Side-chain replacements in a minibinder against an MmcQ/YjbR family protein

The target is an MmcQ/YjbR family DNA-binding protein from Enterococcaceae.

Target sequence: MKDKIQYLKEEANKWPGATVVYREDWDCDYFGIEKKCFCMLGTNKAGDWVMTVKGDPEENEVLREQYPDVVPGYYANKTHWNSFLLENSSFTEEQLATFLRTSYVLVLGKLPKKLQLKYK

Starting binder sequence: SIRAELERLARRLEERGLDEYAEAIRDIIAVYDEDDSADEVIMNVFFAIGLVEAQKGPRLSKAAIRLADEEAREFAERVRAQ

All structures and binding effects here are computed, not measured, and may be mistaken.

Round 1. In the starting binder, Asp35 goes to Glu and Asp69 to His. Asp35 only grazes target Lys110, while Asp69 forms a salt bridge with target Arg23, close to target Asp25. The pair is predicted to impair binding, so the start remains the current lead. Glu35 bridges to target Lys110, but His69 hardly reaches the target, and binder Glu40 and Arg73 each lose a polar contact. These losses probably outweigh the gain.

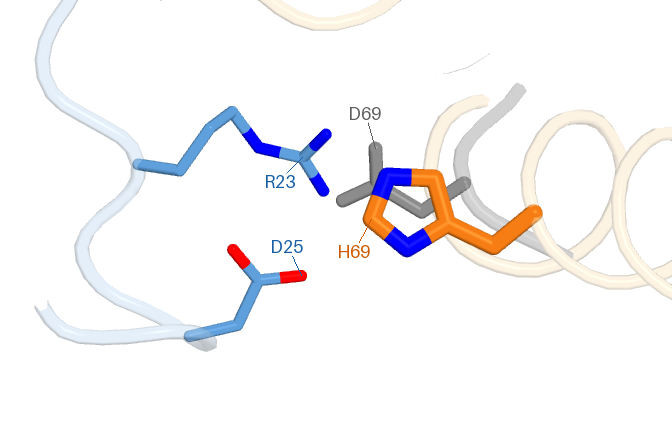
Asp69 to His near target Arg23 and Asp25, with the old side chain gray, the new one orange and target residues blue. The close-ups each come from a single predicted structure, whose polar contacts are dashed; a bond that most other predictions lack is treated as absent in the text.

Round 2. The replacements are Asp39 to Ser and Ala54 to Gln, both on helix 3. Asp39 rests against target Tyr75 and Ala76; Ala54 has no lasting contact. Computed binding goes up, and this becomes the current lead. Ser39 hydrogen-bonds to the backbone of target Asn77, and Gln54 to that of target Val20 while lying against Val21 next door. Either polar side chain could be helping by satisfying exposed backbone.

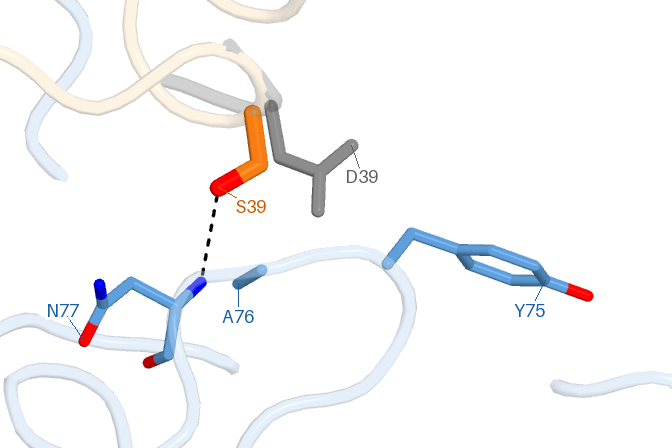
Asp39 to Ser, with target Tyr75, Ala76 and Asn77.

Round 3. Ser39, which contacts target Ala76 and Asn77, goes to Leu, and Ile49, which brushes target Arg23, goes to Arg. This is predicted to be very harmful and is dropped. Leu39 meets target Tyr75 and Ala76 but has no hydroxyl to bond with, and Arg49 puts a positive charge beside target Arg23, whose bridge to binder Asp69 disappears. Repulsion and the missing hydrogen bond may both contribute.

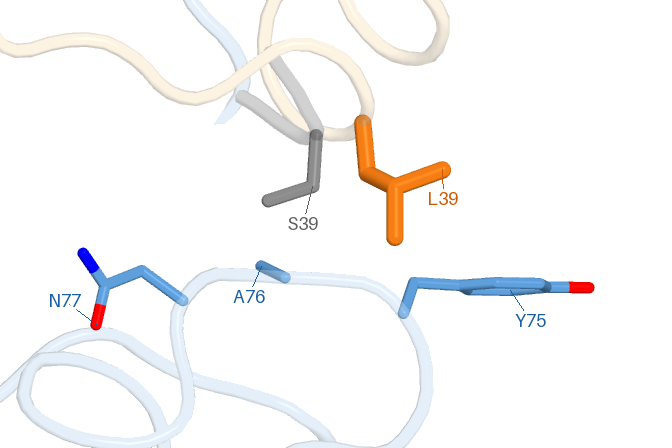
Ser39 to Leu, with target Tyr75, Ala76 and Asn77.

Round 4. Gly50, in faint contact with target Val21 and Arg23, goes to Glu. The replacement is predicted to be harmless but no better, and the current lead stands. Glu50 lies against both residues and pairs with the arginine. The cost of desolvating and ordering a glutamate may cancel what that bridge earns.

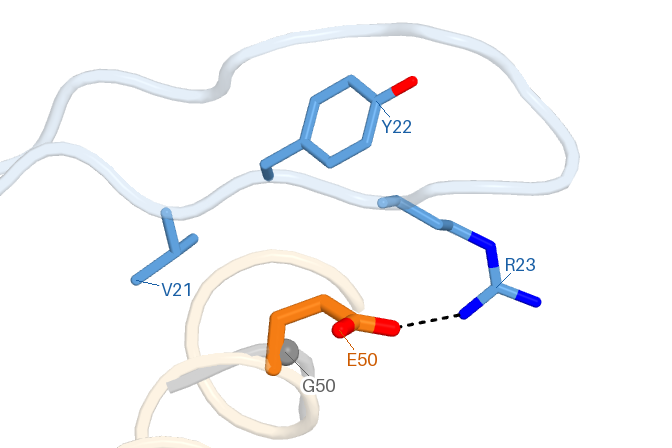
Gly50 to Glu, beside target Val21, Tyr22 and Arg23.

Round 5. Asp27 goes to Asn and Asp69 to Leu. These aspartates pair with target Lys35 and Arg23, respectively. Computed binding goes down sharply, and neither change is kept. Asn27 still touches the lysine, while Leu69 makes little contact. Binder Glu53 picks up target Arg23, but apparently cannot make up for two carboxylates removed from a basic surface.

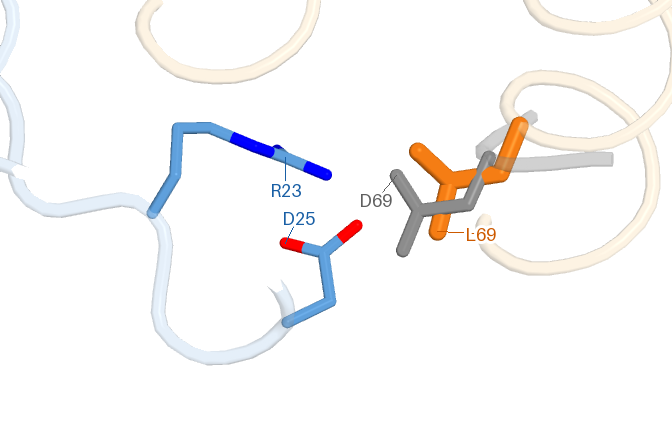
Asp69 to Leu, near target Arg23 and Asp25.

Round 6. Phe46 goes to Arg and Phe47 to Leu. Phe46 lies against target Arg23, Trp26 and Tyr30, and Phe47 covers target Thr19, Val21, Tyr30, Phe31, Gly32 and Lys35. Together they are predicted to stabilize the complex, and both enter the current lead. Arg46 stays against the two aromatic rings, hydrogen-bonds to target Tyr30 and uses its backbone to bond to target Arg23. Leu47 retains only target Tyr30, Gly32 and Lys35. Arginine plausibly suits this spot because its stem packs while its tip bonds, though this round cannot divide the credit.

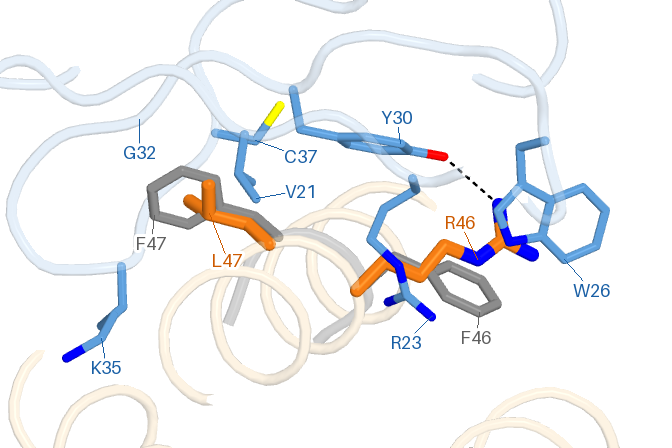
Phe46 to Arg and Phe47 to Leu, among target Val21, Arg23, Trp26, Tyr30 and Lys35.

Round 7. Arg46, with those contacts to target Arg23, Trp26 and Tyr30, goes to Met. The change is predicted to be harmful, so arginine stays. Methionine preserves the backbone bond and the contact with both rings, but not the hydrogen bond to target Tyr30. That suggests arginine's polar tip matters as well as its length.

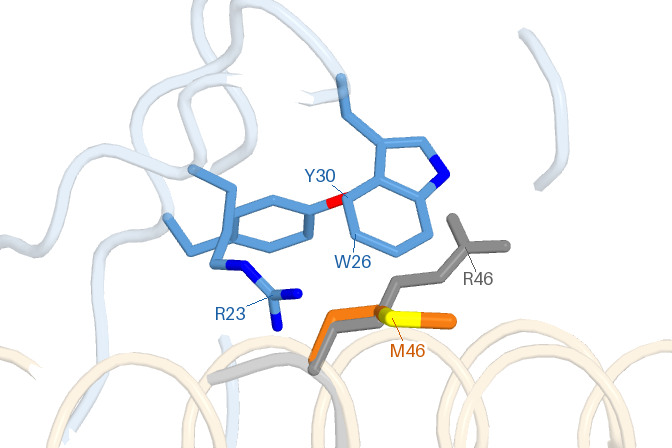
Arg46 to Met, with target Arg23, Trp26 and Tyr30.

Round 8. On helix 4, Ala72, which has no consistent target contact, goes to Gln. This is predicted to improve binding and is carried forward. Gln72 reaches target Trp26, and binder Arg73 regains a bridge to target Asp25, although binder Asp69 loses its own to target Arg23. Covering more of the tryptophan is the likely benefit.

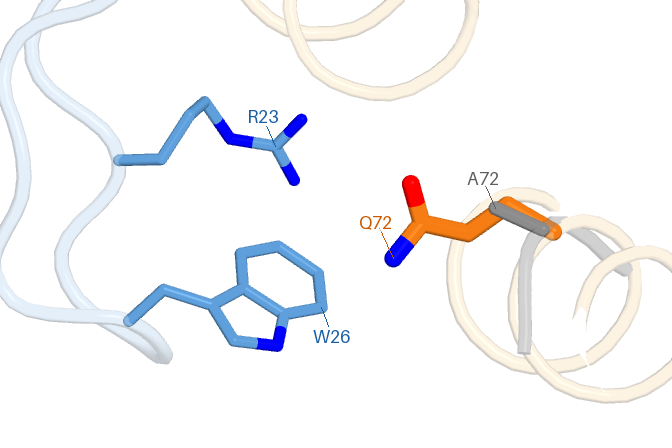
Ala72 to Gln, near target Arg23 and Trp26.

Round 9. Arg46 goes to Glu and Leu47 to Ile. Both old residues touch target Tyr30, with Arg46 also on target Trp26 and Leu47 on target Gly32 and Lys35. The pair is predicted to destabilize the complex severely and is discarded. The binder can no longer be placed reliably, so there are no new contacts to read. Charge reversal, a shorter stem or isoleucine's branching could each be responsible.

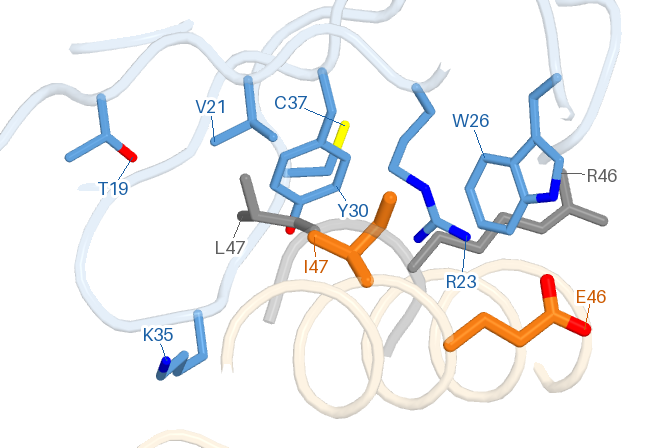
Arg46 to Glu and Leu47 to Ile, among target Arg23, Trp26, Tyr30 and Lys35.

Round 10. Asn44 goes to Tyr and Arg46 to Gln. Asn44 sits against target Lys35 and Lys36 and hydrogen-bonds to the backbone of target Cys37; Arg46 lies on target Trp26 and Tyr30. Computed binding goes down steeply, leaving the current lead unchanged. No trustworthy arrangement of the complex emerges. Tyrosine may be too bulky for the asparagine's niche, and glutamine may fall short of arginine's reach.

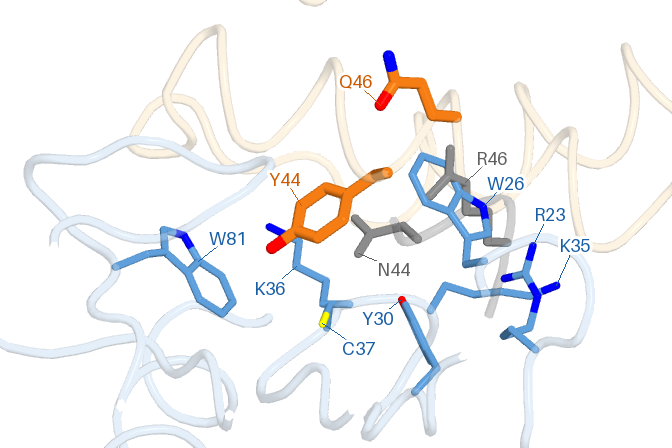
Asn44 to Tyr and Arg46 to Gln, with target Trp26, Tyr30, Lys35, Lys36 and Cys37.

Round 11. Val31, nestled against target Lys36, Leu111 and Pro112, goes to Ile, and Gln72, on target Trp26, goes to Ala. The combination is predicted to impair binding and is set aside. Ile31 loses target Leu111, and Ala72 cannot reach the tryptophan. Undoing round 8 could explain the result, so isoleucine's own effect is uncertain.

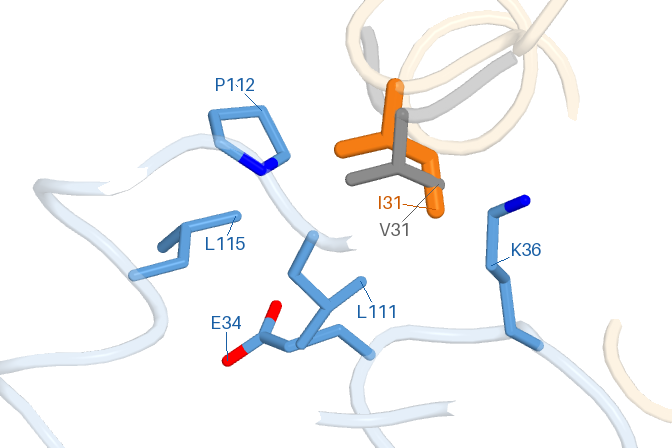
Val31 to Ile, beside target Lys36, Leu111 and Pro112.

Round 12. Gln72, whose partner is target Trp26, goes to Asp. Computed binding is about level, and the current lead keeps glutamine. Asp72 holds the tryptophan contact, and both it and binder Asp69 bridge to target Arg23. As in round 4, extra pairing with this arginine seems to add little; touching the ring looks more important.

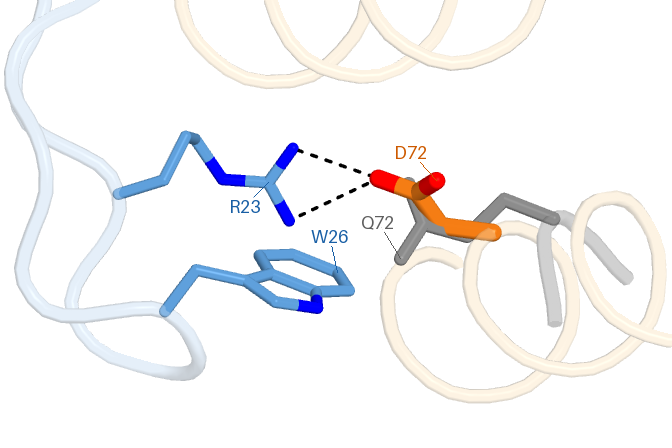
Gln72 to Asp, near target Arg23 and Trp26.

Round 13. Glu40 goes to Asn. The glutamate forms a salt bridge with target Lys54 and both leans on and hydrogen-bonds to target Trp81. This single replacement is predicted to be very harmful and is not retained. The binder's position becomes uncertain. A shorter, neutral side chain presumably cannot serve both partners, which points to Glu40 as an anchor.

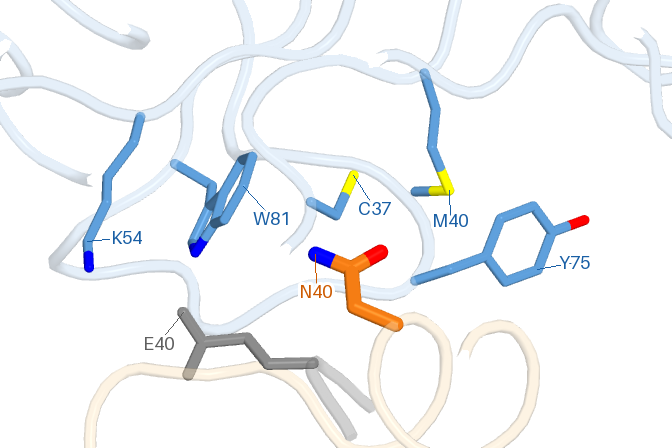
Glu40 to Asn, with target Lys54, Tyr75 and Trp81.

Round 14. Val31 goes to Leu and Ser37 to Gln. Val31 contacts target Lys36, Leu111 and Pro112, while Ser37, in a loop, skims target Asn77. The two are predicted to destabilize the complex greatly, and the current lead holds. Leu31 trades target Leu111 for Leu115, Gln37 settles on target Asn77, and binder Met43 and Leu51 lose target Tyr30 and Lys35, respectively. Leucine may nudge the binder out of place, but the contacts do not clearly explain so large a drop.

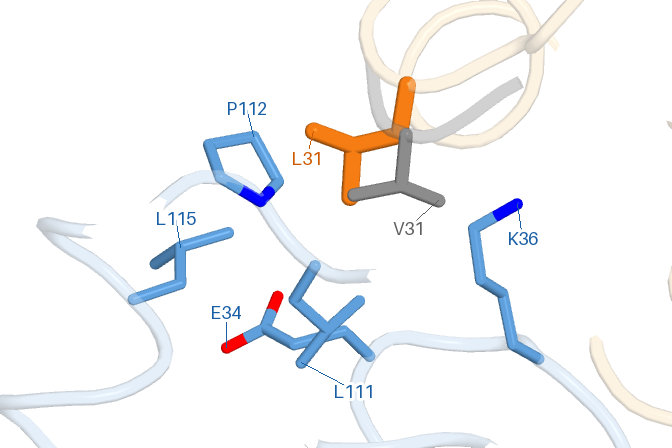
Val31 to Leu, beside target Lys36, Leu111, Pro112 and Leu115.

Round 15. Glu7, on helix 1 with no regular target contact, goes to Ile, and Arg46, hydrogen-bonded to target Tyr30, goes to Phe. Computed binding goes down, and both are left behind. Ile7 stays off the target. Phe46 lies on target Trp26 and Tyr30 without the side-chain hydrogen bond, and binder Gln72 loses the tryptophan. This fits the methionine result, though an effect of Ile7 cannot be excluded.

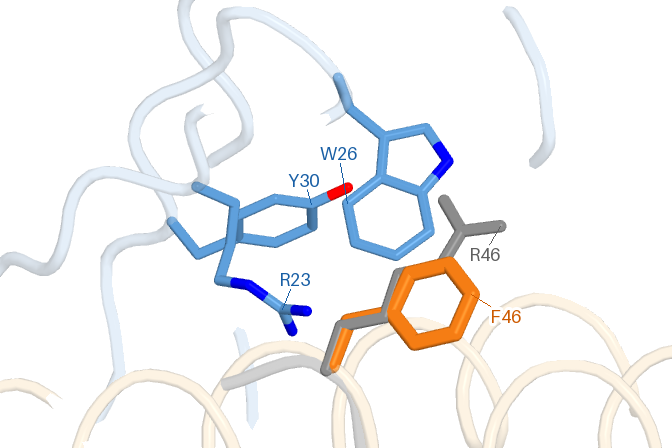
Arg46 to Phe, with target Arg23, Trp26 and Tyr30.

Round 16. Val31 goes to Asp and Ser39 to Asp. Val31 sits on target Lys36, Leu111 and Pro112, and Ser39 by now only grazes target Tyr75, Ala76 and Asn77. The pair is predicted to impair binding severely and is rejected. No dependable model of the complex results. Since the starting binder accommodates Asp39, the likelier cause is a charge at position 31 facing a largely nonpolar patch.

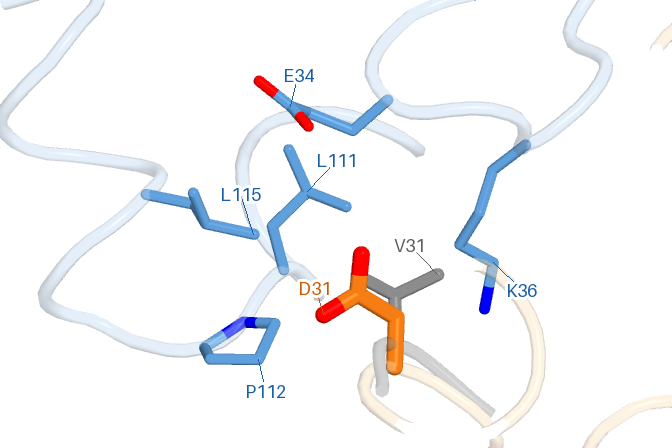
Val31 to Asp, with the variant laid onto the earlier design's pose, beside target Lys36, Leu111 and Pro112.

The best design overall is the lead from round 8, predicted to bind far better than the start. It carries Asp39 to Ser, Phe46 to Arg, Phe47 to Leu, Ala54 to Gln and Ala72 to Gln.

Final binder sequence: SIRAELERLARRLEERGLDEYAEAIRDIIAVYDEDDSASEVIMNVRLAIGLVEQQKGPRLSKAAIRLADEEQREFAERVRAQ

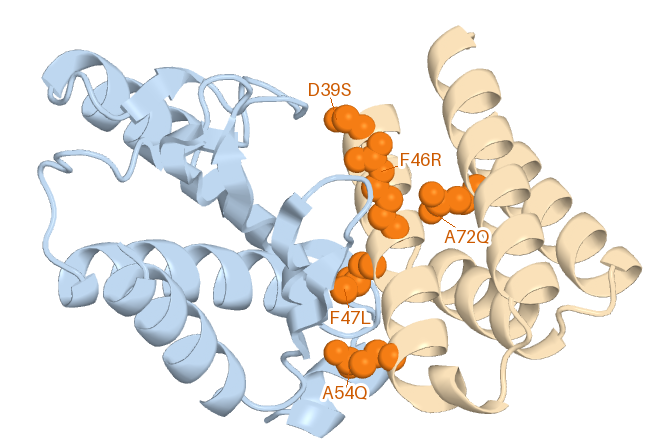
The whole final complex, with the target pale blue, the binder pale orange and side chains that differ from the start as orange spheres.

The predictions favor a binder whose helix 3 carries the interface with side chains that both pack and hydrogen-bond: glutamate at 40 for target Lys54 and Trp81, arginine at 46 for target Trp26 and Tyr30, and probably asparagine at 44 for the backbone of target Cys37. Binder Met43, Leu47 and Leu51 supply nonpolar contact around them, and position 72 does best when it reaches target Trp26, as glutamine and aspartate do. With evidence only from paired replacements, the predictions also favor a compact valine at 31, serine at 39, glutamine at 54 and aspartates at 27 and 69.

They argue against a short, neutral residue at 40 or a purely nonpolar one at 46 and, less directly, against charge or extra bulk at 31, a large ring at 44 and a positive charge at 49 beside target Arg23. Extra salt bridges to that arginine bring no clear predicted gain.